# Mutating a minibinder against an OmpA-like domain

The target was an OmpA-like domain-containing protein from the Bacteroidota/Chlorobiota group.

Target sequence: MRIELSSHTDCRGTNSYNVGLSDRRAKSSAKYIKSKISNPERISGKGYGETKLINKCKDGVYCSEDAHQLNRRTEFTIIKMN

Starting minibinder: QNSNYQILKLRIPEDGPDPEDVKEQLKSQGFDVSKMKVEGSGERKELKKIIEGMIPVIEELLKNN

Predicted complex (target, then binder):
């Protein structure tokens, strides 16, 4: 079993800036978790910037701040290995 | 045969996550949240504090699987 941390931004800002920022956040969180658990190799972190929005709030679309905030998130995905 | 698949997705806002929302997501997916170490009655926290509180839950999950 593995746990992947993915960090995401809203669409505001450049794609390159947002990927860099989110990747640093995800890896920092993953590093912290790795330092506290027995199986650090099962944890990974990756930033996706604005490439995986969960709503229609991409460039050129008006959205409320609350709608943008939904995209500013970290997700934990548990992947089972058979 | 090794096949990877997603079992669970937990979503935590970057800005002011609510520990009760995180606990509800974990509970609704069958996790034991009694060991989670973040408290705050409706108070929003930094993401780092939520993750810190989740460490015992993560450790137990990975030890048993």
């Amino acid at each position: 079993m593995r746990i992947e941390l993915s960090s995401h931004t809203d669409c505001r800002g450049t794609n390159s800036y947002n990927v860099g920022l989110s990747d640093r956040r995800a890896k920092s969180s993953a590093k912290y978790i790795k330092s506290k658990i027995s199986n650090p190799e099962r944890i990974s972190g990756k930033g996706y910037g604005e490439t995986k929005l969960i709503n229609k709030c991409k460039d050129g679309v008006y959205c409320s701040e609350d709608a943008h905030q939904l995209n500013r998130r970290t997700e934990f995905t548990i992947i089972k290995m058979n | 045969q090794n096949s990877n698949y997603q079992i669970l997705k937990l979503r935590i806002p970057e800005d002011g996550p609510d520990p009760e929302d995180v606990k509800e997501q974990l509970k609704s997916q069958g996790f034991d949240v009694s060991k989670m170490k973040v408290e705050g009655s409706g108070e929003r926290k930094e993401l780092k504090k939520i993750i810190e509180g989740m460490i015992p839950v993560i450790e137990e999950l990975l030890k048993n699987n």

All structures and binding outcomes here were predicted by computation, not measured.

## Trial 1: Leu8→His and Lys9→His

With Leu8→His and Lys9→His in the binder's first strand, predicted binding came out far weaker than for the starting design, the initial template. Leu8 had paired its backbone with target Ile78, and Lys9 had formed a salt bridge with target Glu75. His8 found no steady partner, while His9 hydrogen-bonded to target Thr74 and Phe76. The pose shifted, suggesting that the strand had slipped out of register.

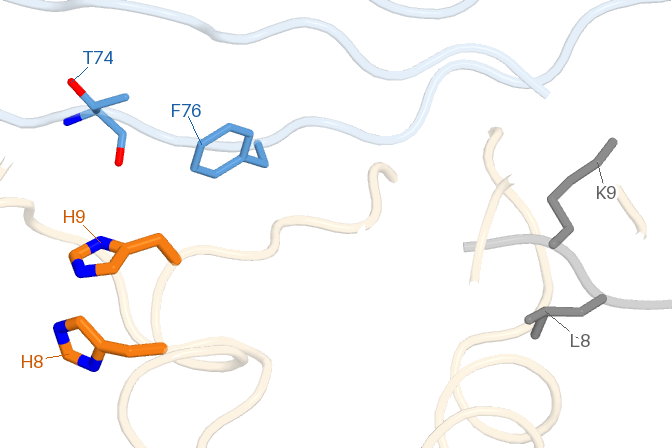
Leu8→His and Lys9→His by target Thr74 and Phe76, with the old binder laid onto the new pose (old side chains gray, new ones orange, target residues blue). In every panel, a dashed line is a polar contact in that particular model; the text goes by what most predictions agree on, which may be fewer bonds.

## Trial 2: Leu8→Tyr and Met54→Arg

If Leu8→Tyr and Met54→Arg were made, the prediction ran, binding would be severely compromised. Tyr8 still met target Ile78, and Arg54, in the binder's second helix, still lay against target Phe76. The contacts did not explain the drop, though burying a charge there may have been costly.

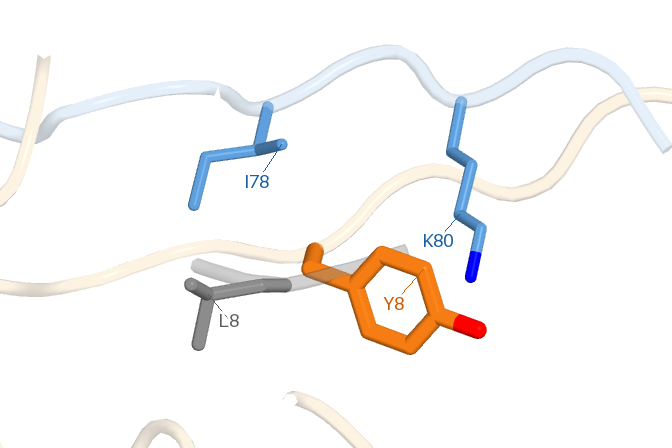
Leu8→Tyr with target Ile78 and Lys80.

## Trial 3: Ile12→Thr and Ile51→Leu

Ile12→Thr and Ile51→Leu were expected to weaken binding greatly. Both isoleucines had rested on target Phe76. Thr12 only grazed target Arg72, while Leu51 met the target's helix at Ser29, Tyr32 and Ile33. Backbone bonds to target Thr74, Phe76 and Ile78 disappeared, so nonpolar packing here may have supported the strand pairing.

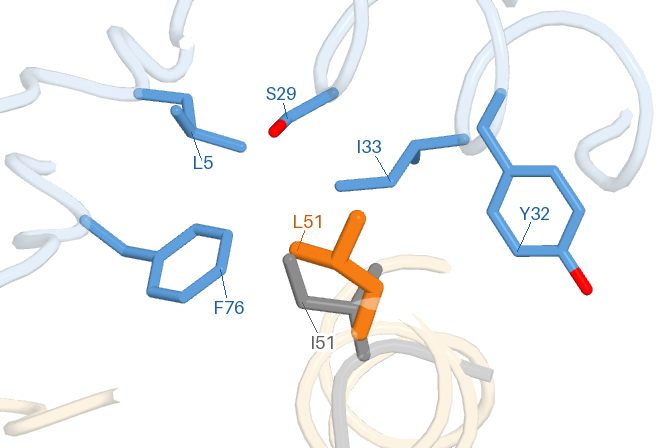
Ile51→Leu among target Ser29, Tyr32, Ile33 and Phe76.

## Trial 4: Gln6→Ile and Lys9→Thr

The variant with Gln6→Ile and Lys9→Thr looked like a worse binder than the template when modelled. Gln6 had only brushed target Ile78, whereas Ile6 leaned on target Thr77. Thr9 hydrogen-bonded to that same threonine but, being neutral, gave up the salt bridge to target Glu75, a loss that perhaps outweighed the gains.

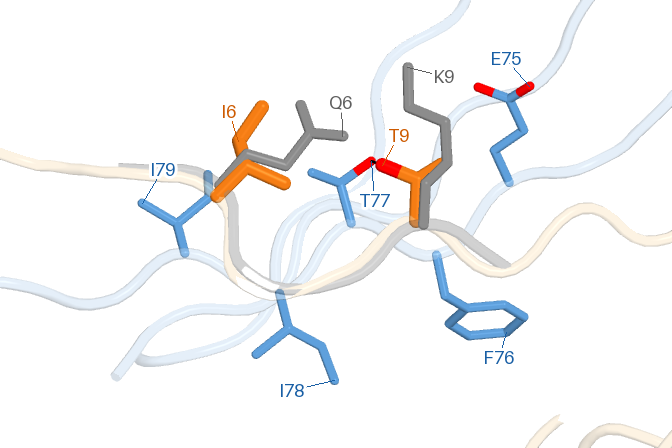
Gln6→Ile and Lys9→Thr along target Glu75 to Ile79.

## Trial 5: Leu8→Lys and Ile12→Val

For Leu8→Lys and Ile12→Val, the prediction was that binding roughly held. Lys8 kept leucine's contacts with target Ile78, plausibly helped by its long hydrocarbon stem. Val12, branched and nonpolar like isoleucine, preserved the backbone bond to target Thr74 and the packing against target Phe76.

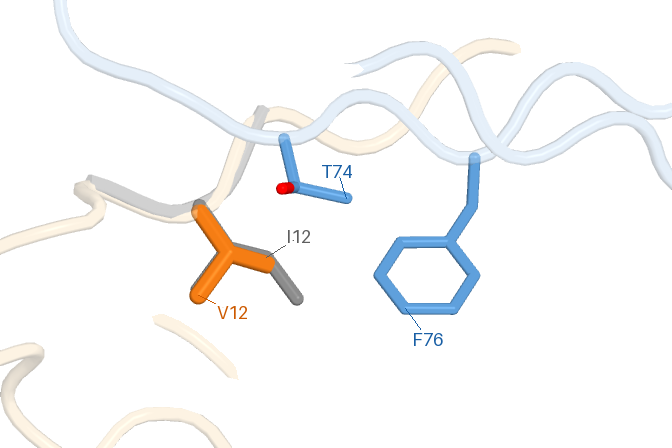
Ile12→Val beside target Thr74 and Phe76.

## Trial 6: Glu59→Trp and Leu61→Arg

With Glu59→Trp and Leu61→Arg, late in the binder's second helix, computed binding came out weaker. Glu59 had hydrogen-bonded to the backbone and side chain of target Ser38, but Trp59 kept only the contact with target Ile37. Arg61 largely let go of target Met1, which leucine had covered. Either loss could have mattered.

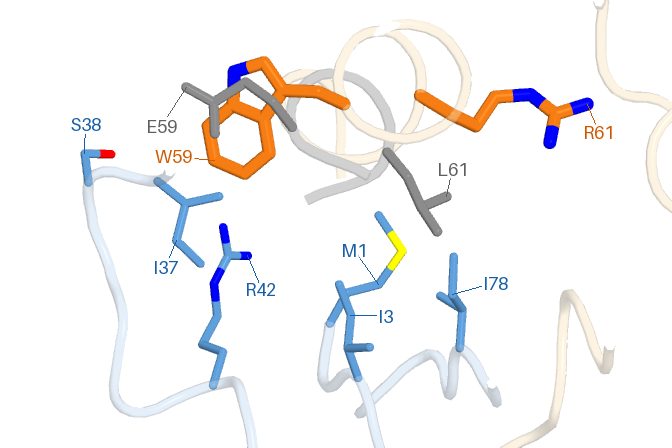
Glu59→Trp and Leu61→Arg near target Met1, Ile37, Ser38 and Arg42.

## Trial 7: Leu10→Trp and Arg11→Lys

Making Leu10→Trp and Arg11→Lys would be expected to impair binding badly. Trp10 still touched target Phe76, but its backbone bond moved from there to target Thr74, replacing that of binder Ile12. Lys11 met target Leu70 instead of bridging to target Glu75. The bulky tryptophan may have forced the strand out of step.

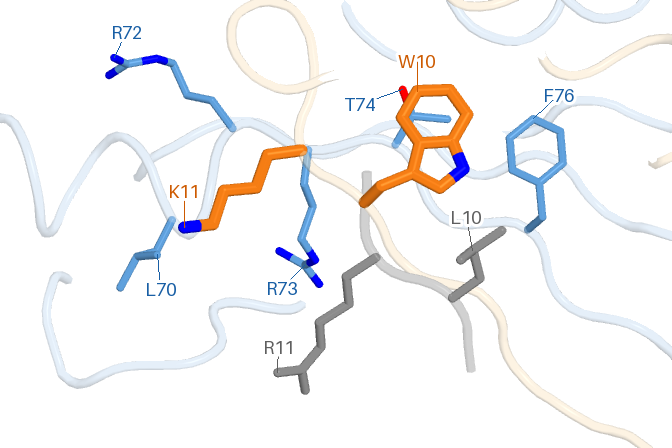
Leu10→Trp and Arg11→Lys by target Leu70, Thr74 and Phe76, with the old binder laid onto the new pose.

## Trial 8: Tyr5→Leu and Glu59→Asp

Tyr5→Leu and Glu59→Asp were expected to leave binding about as it was. Leu5 settled against target Ile79 and Met81, where tyrosine had hardly engaged. Asp59, a shorter carboxylate, retained the hydrogen bonds to target Ser38, which binder Lys63 now also touched.

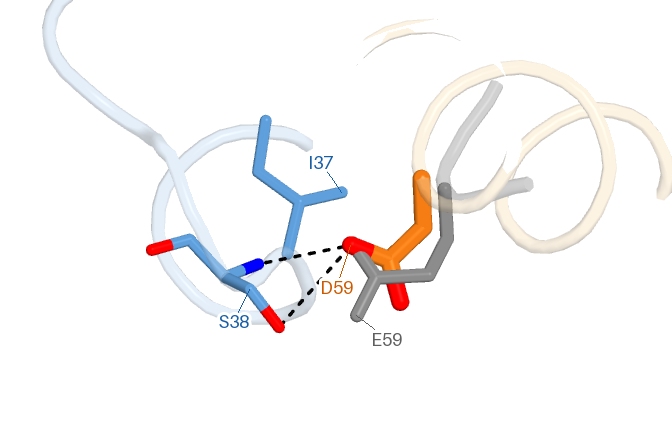
Glu59→Asp beside target Ile37 and Ser38.

## Trial 9: Leu8→Ile and Glu59→Ile

The modelled variant with Leu8→Ile and Glu59→Ile looked like a poorer binder than the template. Ile8 reproduced leucine's contacts with target Ile78. Ile59, whose side chain cannot hydrogen-bond, lost target Ser38 and only skimmed target Lys36 and Ile37, making it the likelier cause.

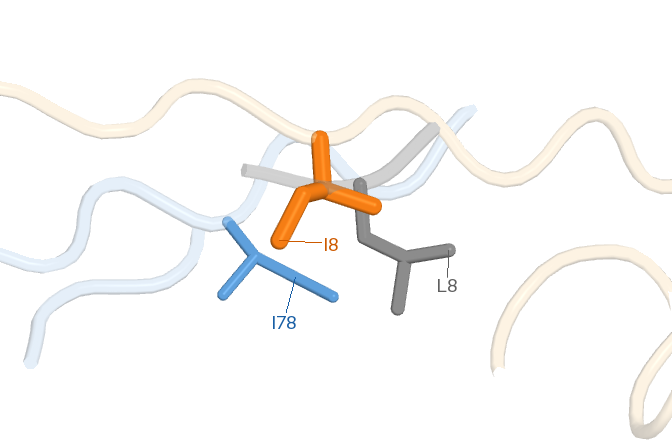
Leu8→Ile next to target Ile78.

## Trial 10: Leu8→Lys and Glu59→Asp

For Leu8→Lys together with Glu59→Asp, the prediction was that binding improved, and this design became the template. Lys8 maintained the contacts with target Ile78, and Asp59 those with target Ile37 and Ser38. Elsewhere, binder Ile58 reached target Phe76 and binder Lys63 reached target Ser38, hinting at a better-seated helix. Each mutation had already appeared in a pair that changed little, so neither could take sole credit.

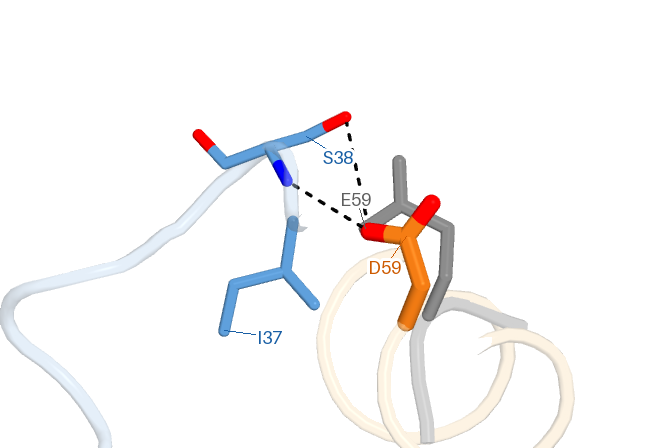
Glu59→Asp with target Ile37 and Ser38.

## Trial 11: Leu10→Phe and Glu14→Arg

With Leu10→Phe and Glu14→Arg, predicted binding came out weaker than for the new template. Phe10 kept target Phe76 and added target Ile78, but binder Ile58 and Lys8, respectively, lost their packing against those residues. In the binder's loop, Arg14 traded a salt bridge with target Arg25 for like charges near target Arg25 and Arg72. Crowding or repulsion could have been responsible.

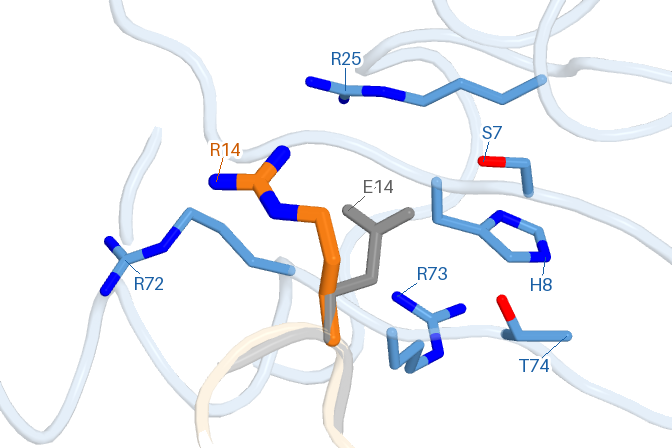
Glu14→Arg among target Ser7, Arg25, Arg72 and Arg73.

## Trial 12: Asp59→Leu and Asn65→Glu

If Asp59→Leu and Asn65→Glu were made, modelled binding would suffer heavily. Glu65, the binder's last residue, stayed against target Met1 and added a hydrogen bond to its backbone. Leu59 kept target Ile37 but lost the bonds to target Ser38, a plausible cause shared with the other nonpolar replacements. Farther away, binder Asp15 lost its salt bridge to target Arg72.

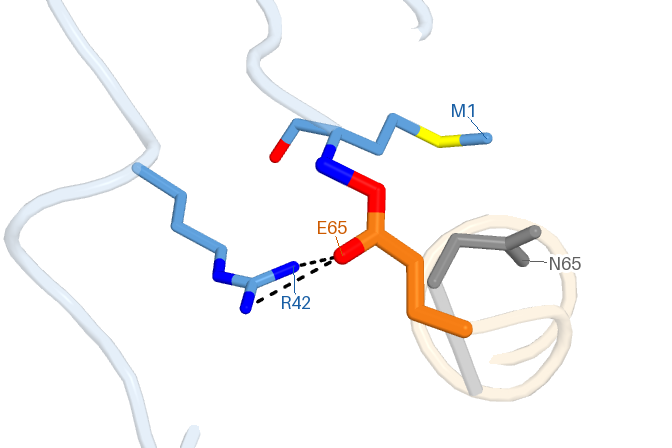
Asn65→Glu near target Met1 and Arg42.

## Trial 13: Leu10→Ile and Phe31→Ile

Leu10→Ile and Phe31→Ile were expected to improve binding, and both joined the template. Ile10 kept the backbone bond to target Phe76 without leucine's packing, and Ile31, in a binder loop, mostly withdrew from target Ile78. These local losses did not explain the gain. It may have come from the binder's ends, where Asn4 paired with target Asn82 and Asn65 hydrogen-bonded to target Lys80, or from isoleucine's preference for strands.

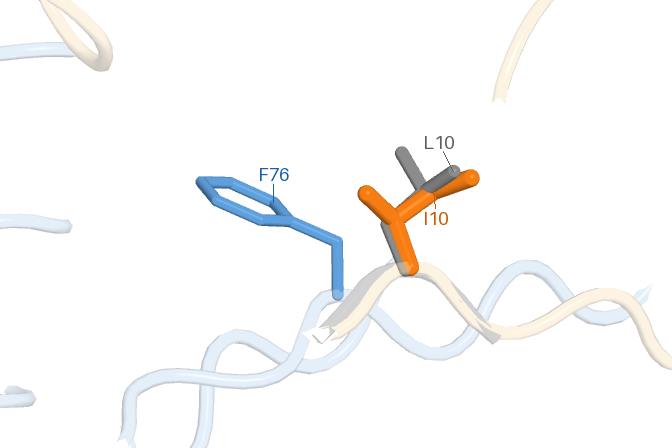
Leu10→Ile beside target Phe76.

## Trial 14: Arg11→Leu and Ile31→Phe

The variant with Arg11→Leu and Ile31→Phe looked, in the prediction, like a worse binder than the template. The restored Phe31 again rested on target Ile78, while binder Lys8 lost its packing there. Leu11 lay against target Arg73, removing a like-charge encounter but also the salt bridge to target Glu75. The lost bridge, the reversion or both may have hurt.

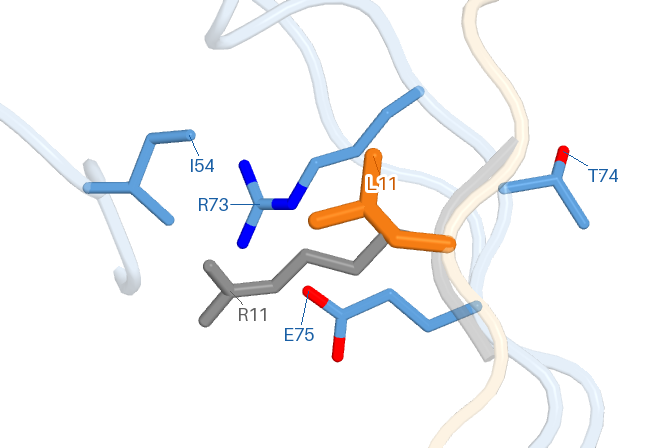
Arg11→Leu with target Ile54, Arg73, Thr74 and Glu75.

## Trial 15: Ile51→Tyr and Glu52→Phe

With Ile51→Tyr and Glu52→Phe, computed binding came out far weaker. Tyr51 hydrogen-bonded to target Ser29 but, like leucine earlier, left target Phe76 while staying against the target's helix. Phe52 lost glutamate's hydrogen bond to target Tyr32 and scarcely reached that ring. The aromatic pair apparently fitted this surface poorly.

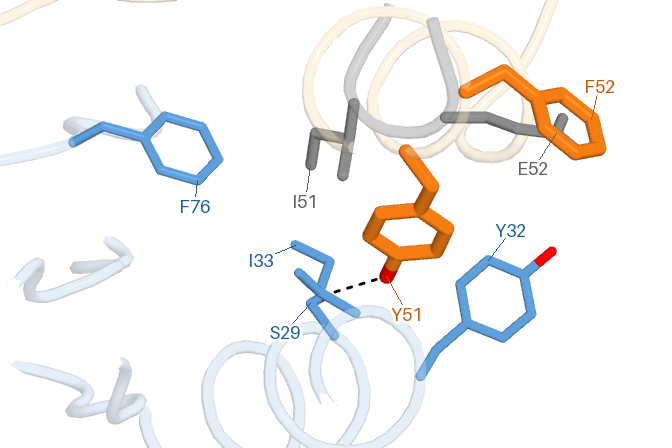
Ile51→Tyr and Glu52→Phe among target Ser29, Tyr32, Ile33 and Phe76.

## Trial 16: Glu14→Arg and Lys63→Ala

For Glu14→Arg and Lys63→Ala, predicted binding held about level, and the template stayed. Arg14 again lost the salt bridge to target Arg25 while keeping the backbone bond to target Arg72. Ala63 gave up lysine's contact with target Ser38. This tolerance suggested that Phe10 had been the larger problem in trial 11, although neither trial isolated a mutation.

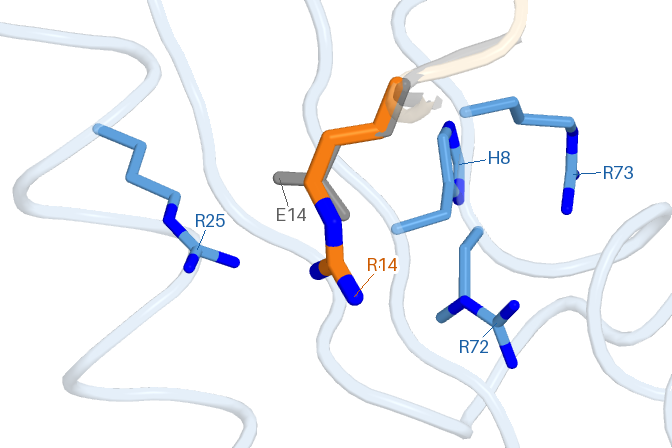
Glu14→Arg near target His8, Arg25, Arg72 and Arg73.

## The final design and what the target wants

The best design came from trial 13 and carried Leu8→Lys, Leu10→Ile, Phe31→Ile and Glu59→Asp. It was predicted to bind far better than the start, through a confidently modelled interface.

Final sequence: QNSNYQIKKIRIPEDGPDPEDVKEQLKSQGIDVSKMKVEGSGERKELKKIIEGMIPVIDELLKNN

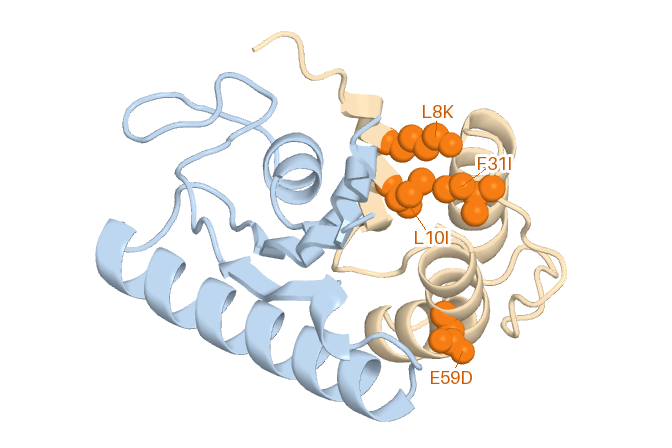
The final complex, with the target pale blue, the binder pale orange and side chains that differ from the start as orange spheres.

The predictions favored a binder strand paired edge to edge with the target's, with binder positions 8, 10 and 12 bonded to target Ile78, Phe76 and Thr74. Lysine suited position 8, isoleucine 10, and isoleucine or valine 12. Between them, binder Lys9 and Arg11 supplied positive charges for target Glu75, while the charge at binder position 14 seemed to matter less.

Along the binder's second helix, the predictions favored nonpolar Ile51, Met54 and Ile58 around target Phe76, glutamate at 52 facing target Tyr32, and a carboxylate at 59 to hydrogen-bond with target Ser38.

Because mutations came in pairs, the cautions are inferences. The predictions argued against aromatic residues at binder position 10, nonpolar ones at 59, arginine at 54, and changes that pulled positions 12 or 51 off target Phe76, broke the salt bridges to target Glu75 or shifted the strand's register.